# Side-chain changes in a minibinder against an anti-sigma factor antagonist

A leucine in a loop, next to a pair of acidic residues, marks one end of the binding site on the anti-sigma factor antagonist from Mycobacteriales. The binder is a 63-residue protein that meets this site with two helices and their connecting loop. All structures and binding outcomes described here are computed predictions, not measurements.

Target sequence: MSVAENSTDSFRVDTELQNGAAILTVVGELDLATAPILQDAVDAVRGEATEALVVDLTGVEFLASAGMTVLVQSHQSVPDGVVFSVVATGAATARPLQLVGLDETFPIHASRQDALAATGDARRSDFA

Starting binder sequence: HETRKEKERRFLEENLKMMLKLLRLFLRRLKKAIENGDGSITLEDAKHMAKVFIRPIEIYRAV

In silico complex, binder last:
Amino acid sequence: MSVAENSTDSFRVDTELQNGAAILTVVGELDLATAPILQDAVDAVRGEATEALVVDLTGVEFLASAGMTVLVQSHQSVPDGVVFSVVATGAATARPLQLVGLDETFPIHASRQDALAATGDARRSDFA
Amino acid sequence: HETRKEKERRFLEENLKMMLKLLRLFLRRLKKAIENGDGSITLEDAKHMAKVFIRPIEIYRAV
């Protein structure tokens, strides 16, 4: 059948691998009921995310505190040398993350392009 | 010996603990914004954050 292992009817996480970066695109409401689905997706790609783990929240309609918990735990779980970042804009995602101060814990970018570019810069800077 | 319901309760309690930590961080920022009088956190921000924090409690209670 189809490949939607990390989804329900109204919530899904799509996984992409790009040059050592794992990009998890989240769609729907991210709350206590759906946060485990994202956690499973993070666990599944962790061995393949050799340079970056990017969680793209631009398709998220509501971000509850349980979703923030998964983001914090994911940031803590990446190995040394892997850059964790989040893509988020607007009132449903970026603003709540800023209001709790998580933008001081991990980078929050406006686009995937920005997140991936920052990953390249961060890795080059380590050995200047 | 731990049942499935006990594991689910522990998971929910761990998420509640993190929620309370995040709530405390938000309230500290809100208090500072009010003291500064700079409008950096609006009423709409506060209403939204109430939903952000209350949502897990509603799910926990419904179980």
């Amino acid at each position: 059948m189809s490949v939607a292992e990390n989804s329900t009817d109204s919530f899904r996480v799509d996984t992409e691998l790009q040059n050592g970066a794992a990009i998890l695109t989240v769609v729907g409401e991210l709350d206590l009921a759906t946060a485990p689905i994202l956690q499973d997706a993070v666990d599944a790609v962790r061995g393949e995310a050799t340079e970056a783990l990017v969680v793209d929240l631009t398709g998220v309609e509501f971000l509850a505190s349980a979703g923030m918990t998964v983001l914090v735990q994911s940031h803590q779980s990446v190995p040394d040398g892997v850059v964790f970042s989040v893509v988020a804009t607007g009132a449903a995602t970026a603003r709540p993350l800023q209001l709790v101060g998580l933008d001081e814990t991990f980078p929050i970018h406006a686009s995937r392009q920005d997140a991936l570019a920052a990953t390249g810069d961060a890795r080059r800077s380590d050995f200047a | 010996h731990e049942t499935r319901k006990e594991k689910e309760r522990r998971f929910l309690e761990e998420n509640l603990k993190m929620m309370l930590k995040l709530l405390r961080l938000f309230l500290r920022r809100l208090k500072k914004a009010i003291e500064n009088g700079d409008g950096s956190i609006t009423l709409e921000d506060a209403k939204h954050m109430a939903k952000v924090f209350i949502r897990p409690i509603e799910i926990y209670r419904a179980v």

In the starting model, that leucine, target Leu32, lies against binder Phe11, Asn15 and Pro56. Binder Arg55 pairs with target Glu29 and Asp31, and binder Asp45 with target Arg95, near the target's hydrophobic Leu99 and Val100. Each variant is compared with the parent sequence, meaning the best design up to that point.

## The Leu99–Val100 patch of the target and the periphery

The L25E variant is assessed against the parent sequence, and its predicted binding is better. Leu25, in binder helix 1, only grazes target Val100, whereas Glu25 rests against it. No salt bridge appears, so one possible reading is that glutamate covers the valine with its methylene groups while its carboxylate stays in water. The change is carried forward.

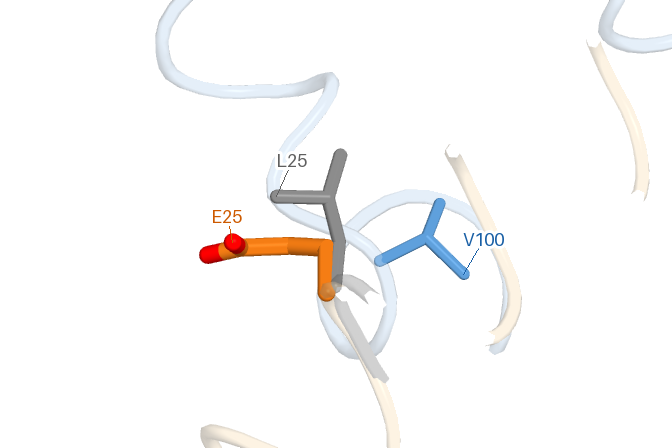
The L25E change beside target Val100, with the old side chain in gray, the new one in orange and the target in blue. Here and below, any dashes link polar atoms that lie close in one sampled model; some don't hold up in repeat predictions, and the text doesn't count them.

Here I41F is examined, and predicted binding is diminished by it. Either side chain at this binder loop position contacts target Leu99. With phenylalanine, binder Arg29 and His48 gain contacts, but Glu25 leaves target Val100. The ring may force its neighbors into a less favorable arrangement, and Ile41 is kept.

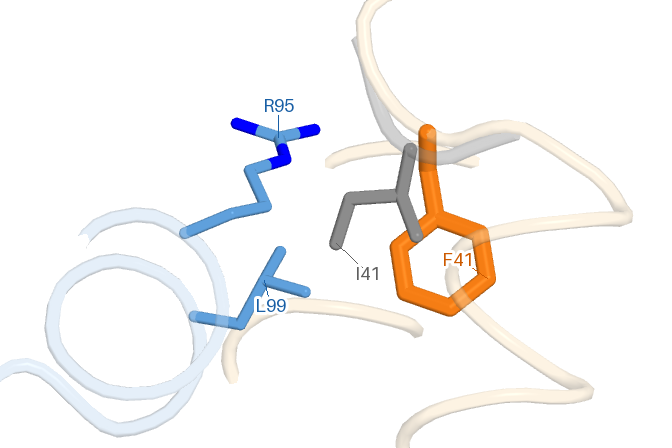
The I41F change with target Arg95 and Leu99.

Carrying I59M, the binder forms a modelled interaction that roughly matches that of the parent sequence. Ile59, in helix 2, lies against target Asp31, while methionine reaches target Leu32 and Ala33 instead. One nonpolar fit seems to be traded for another of similar value, and the change is not adopted.

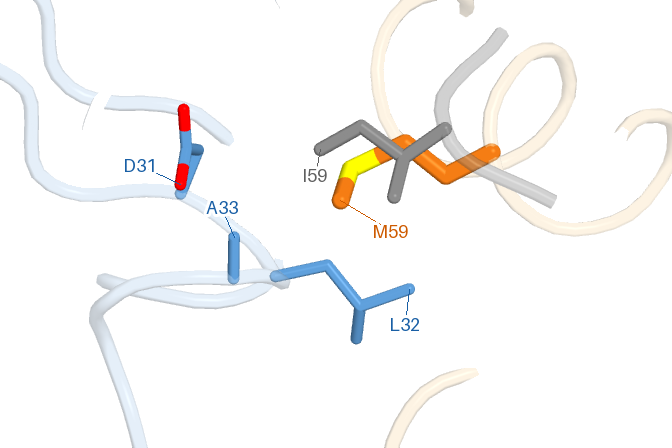
The I59M change with target Asp31, Leu32 and Ala33.

The I34L/A46V variant is classified as neutral for predicted affinity. Neither binder position, 34 in helix 1 or 46 in helix 2, holds a lasting contact with the target before or after the change. These conservative replacements appear to be tolerated away from the interface, and the parent sequence stands.

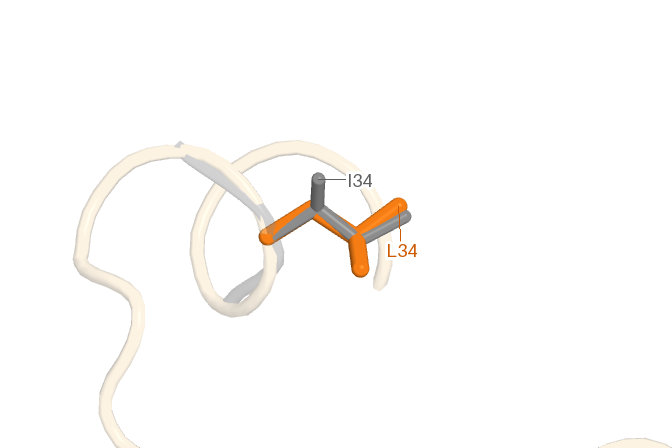
The I34L change, with no target residue close enough to be drawn.

## The contact face of binder helix 2

The F53Y variant is expected to lose a great deal of affinity. Both rings contact target Ser65, but with tyrosine, binder Arg55 parts from target Ala64 and binder Pro56 from target Leu32. The only added group is a hydroxyl, which may lack room or a hydrogen-bond partner and so displace this end of the helix. Phe53 stays.

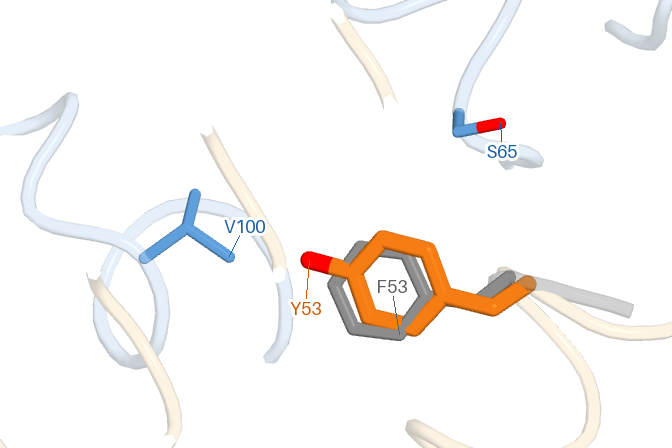
The F53Y change with target Ser65 and Val100.

Set against the parent sequence, M49F is judged far worse in predicted binding. Binder Met49 fits against target Pro96 and Leu99, and phenylalanine abandons both for Val100. Binder His48 and Val52 also lose target Phe62. A rigid ring probably cannot follow the path of the flexible methionine, which is retained.

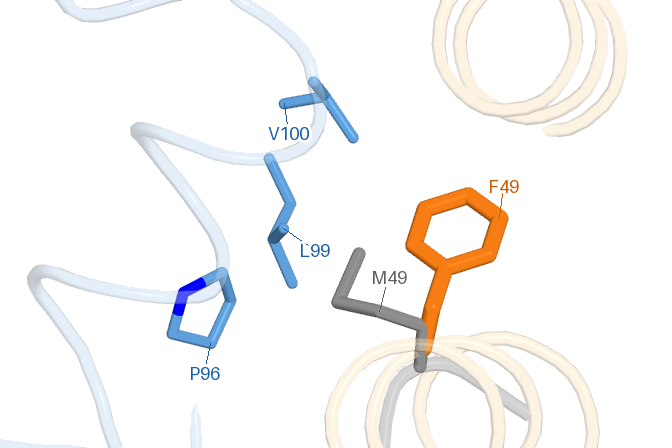
The M49F change with target Pro96, Leu99 and Val100.

Here L12V/I59Q is examined, and modelled binding is enhanced by it. Position 12, in binder helix 1, touches target Leu32 as either leucine or valine. Gln59 lies against target Asp31 and Leu32 and forms hydrogen bonds to Asp31 and the Leu32 backbone, which an isoleucine side chain cannot do. Binder Glu8 also settles against target Leu32 and Ala33. This variant alone cannot divide the credit, and both changes are carried forward.

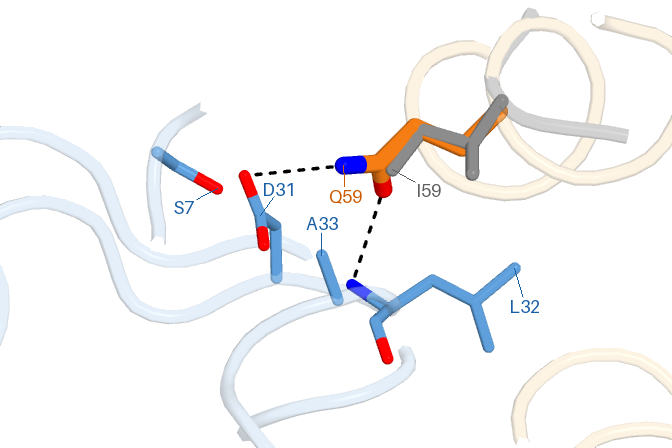
The I59Q change with target Asp31, Leu32 and Ala33.

Carrying the reversion Q59I, the binder forms a predicted interaction weaker than that of the parent sequence. Isoleucine still touches target Asp31, but the hydrogen bonds vanish, and binder Glu8 withdraws from target Leu32 and Ala33. Because Val12 is unchanged, the comparison isolates a benefit of Gln59 in this background, plausibly from its amide pairing with the target loop. Gln59 remains.

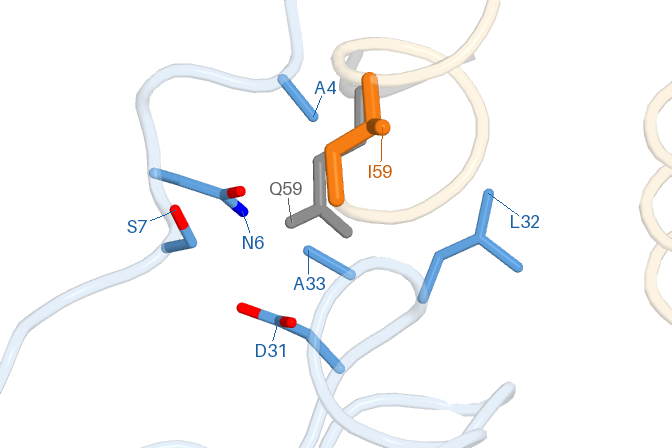
The Q59I change with nearby target residues, including Asp31, Leu32 and Ala33.

The prediction classifies V52M as strongly affinity-reducing. Binder Val52 nestles among target Phe62, Ala64, Ser65 and Met68, and its backbone forms a hydrogen bond with that of Ser65. Methionine preserves the bond but loses Phe62, while binder Asn15 loses a hydrogen bond to target Gln73. The close approach of the backbones may leave room only for a compact side chain, and the change is rejected.

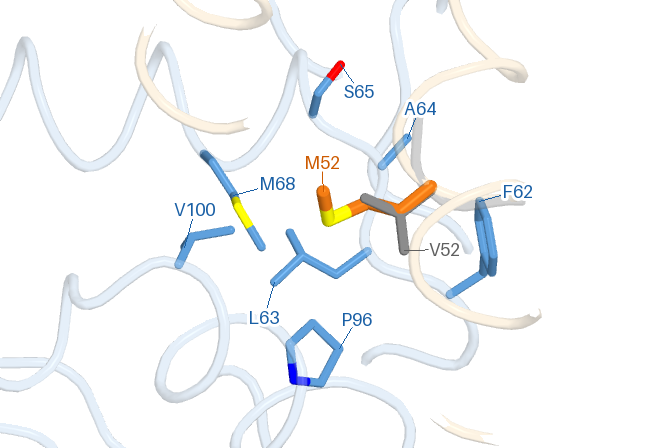
The V52M change with target Phe62, Ala64, Ser65, Met68 and their neighbors.

## The middle of binder helix 1 and the salt bridges

The M19Y/L22M variant is predicted to lose affinity. Binder Met19 spans target Ser65, Ala66 and Thr69, whereas tyrosine merely brushes Ser65. At binder position 22, methionine keeps target Met68 and Val100 but exchanges Leu102 for Ser65. Either change could loosen the fit, and their effects cannot be separated. Neither is kept.

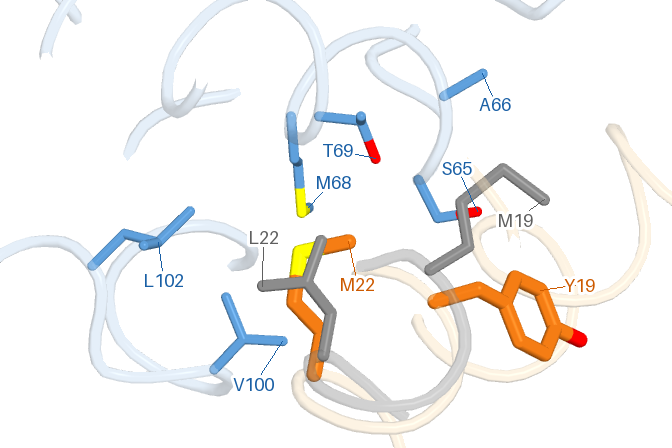
The M19Y/L22M changes with target Ser65, Ala66, Met68, Thr69, Val100 and Leu102.

The R29T variant is compared with the parent sequence, and its computed binding is worse. Arg29, in binder helix 1, lies along target Val100 and forms a salt bridge with Glu104. Threonine gives up both for a hydrogen bond to the backbone of target Leu99, which apparently does not replace the reach and charge of arginine. Arg29 is retained.

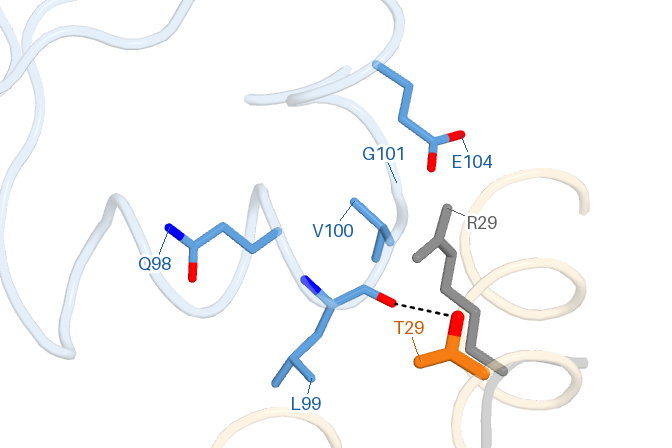
The R29T change with target Leu99, Val100, Glu104 and adjacent residues.

Here D45K/R55Y, in helix 2, is examined, and predicted binding is greatly diminished. Binder Lys45 places a positive charge beside target Arg95, where aspartate forms a salt bridge. Binder Tyr55 offers a hydrogen bond to target Glu29 in place of arginine's salt bridges to Glu29 and Asp31. Lost charge complementarity is the likely cause, although the share of each change is unknown. Both are discarded.

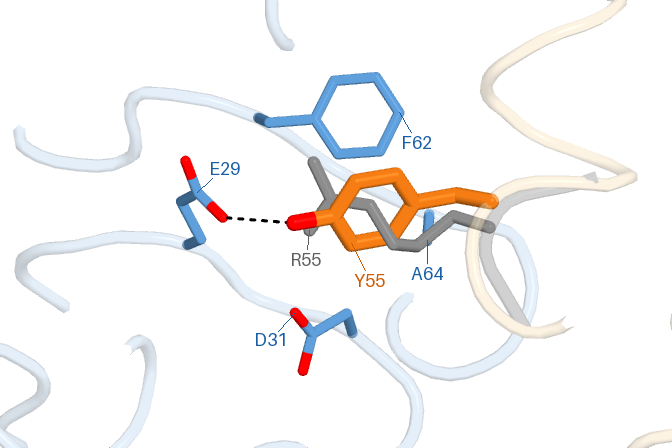
The R55Y change with target Glu29, Asp31, Phe62 and Ala64.

## The N-terminal half of binder helix 1 and the target's Leu32 loop

Carrying E8I, the binder forms a modelled interaction stronger than that of the parent sequence. Glu8 touches target Leu32 and Ala33, contacts that slip in several preceding variants, while Ile8 touches only Leu32. Binder Lys7 now meets target Pro36 and forms a salt bridge with Asp40, and binder Asn15 moves its hydrogen bond from target Gln73 to Thr69. A nonpolar partner for the leucine may seat this end of the helix better. The change is carried forward.

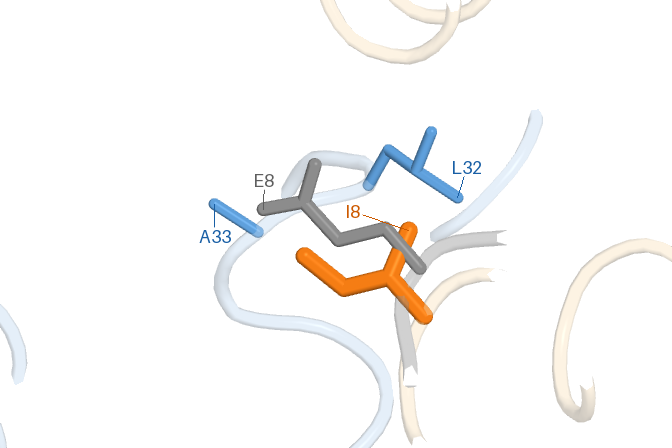
The E8I change with target Leu32 and Ala33.

The M18L variant falls in the affinity-neutral class by prediction. Like methionine, leucine at binder position 18 rests against target Thr69 and Val72, as suits a nonpolar side chain of similar size. Binder Asn15 regains its hydrogen bond to target Gln73 without evident benefit, and Met18 stays.

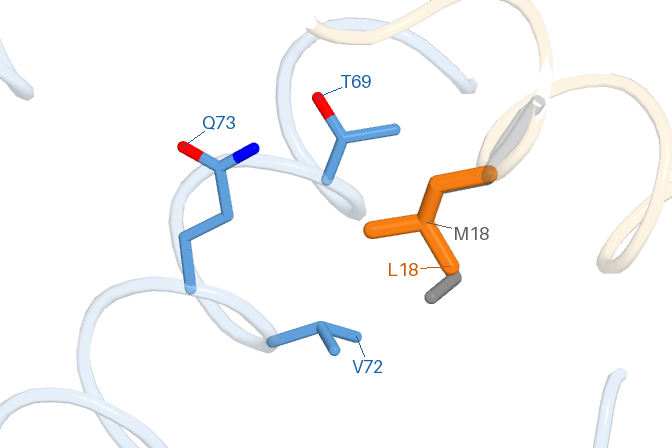
The M18L change with target Thr69, Val72 and Gln73.

The F11W variant is expected to keep about the affinity of the parent sequence. Binder Phe11 sits among target Leu32, Ala35, Pro36, Ala66 and Val70. Tryptophan retains these, reaches Thr69 and forms a hydrogen bond to Gln39. However, binder Asn15 loses its bond to target Thr69, and binder Met19 leaves target Ser65. The gains and losses may cancel, and Phe11 is kept.

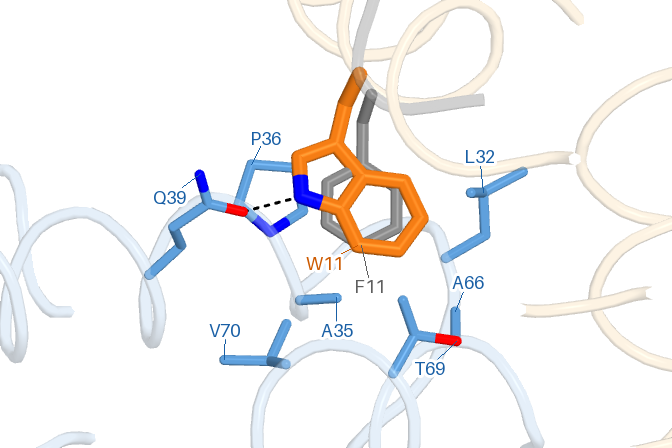
The F11W change with target Leu32, Ala35, Pro36, Gln39, Ala66, Thr69 and Val70.

Assessed against the parent sequence, M18S is judged about equivalent in predicted binding. Serine gives up methionine's nonpolar contact with target Thr69 and Val72 and forms a hydrogen bond to Thr69 instead. Together with the leucine result, this suggests that binder position 18 is permissive. The parent sequence is unchanged.

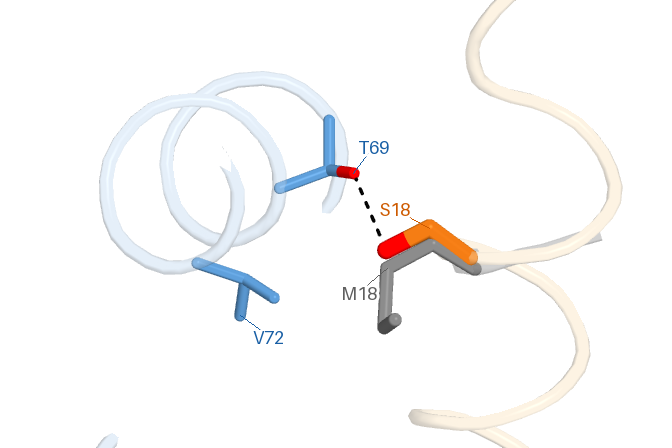
The M18S change with target Thr69 and Val72.

Here M18E/Q59I is examined, and modelled binding is essentially unaffected. Binder Glu18 keeps the contacts with target Thr69 and Val72. Ile59 loses glutamine's hydrogen bonds but, unlike in the earlier reversion, spreads across target Asp31, Leu32 and Ala33. That broader fit, Glu18 or the presence of Ile8 might compensate, and the contacts do not settle which. Neither change is adopted.

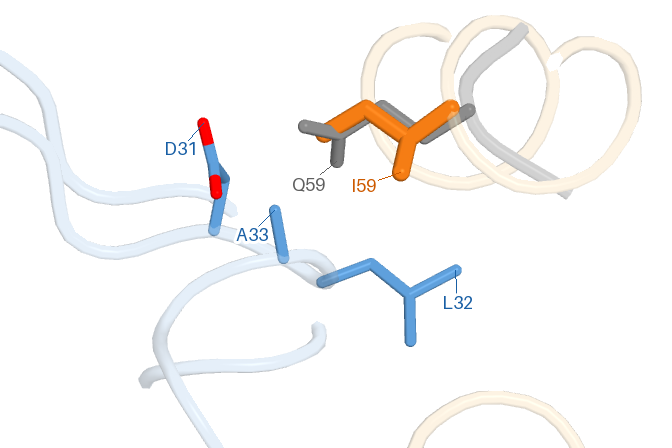
The Q59I change with target Asp31, Leu32 and Ala33.

## The interface as a whole

The best design overall carries E8I/L12V/L25E/I59Q. It is predicted to bind far better than the starting sequence, and its interface is modelled with confidence.

Final binder sequence: HETRKEKIRRFVEENLKMMLKLLREFLRRLKKAIENGDGSITLEDAKHMAKVFIRPIEQYRAV

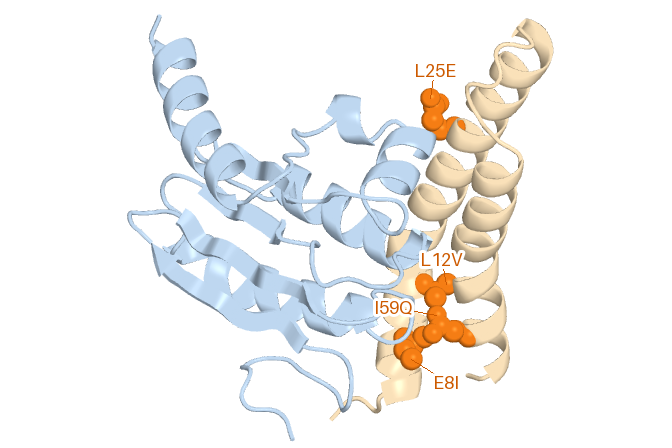
The final complex, with the target in pale blue, the binder in pale orange and the side chains that differ from the start as orange spheres.

At the center of the site, the predictions favor closely fitted nonpolar side chains on the binder: flexible Met49 against target Pro96 and Leu99, compact Val52 against the target's Phe62–Ser65 stretch, and Phe53 without an added hydroxyl. The larger replacement tried at each of these positions sharply reduces predicted affinity. Binder Ile41 is preferred to phenylalanine, and Met19 with Leu22 to the tyrosine and methionine pair.

Around this center, the predictions favor opposite charges, with binder Arg29 facing target Glu104, Asp45 facing target Arg95, and Arg55 facing target Glu29 and Asp31, although the last two positions are tested only together. Near target Leu32, they favor isoleucine at binder position 8, accept phenylalanine or tryptophan at 11, and prefer a hydrogen-bonding glutamine at 59, whose advantage may depend on the surrounding sequence. Glutamate is preferred to leucine at 25, while 18 accepts nonpolar, polar and acidic residues. What they disfavor most is added bulk in the middle of helix 2 and disruption of the salt bridges on either side of it.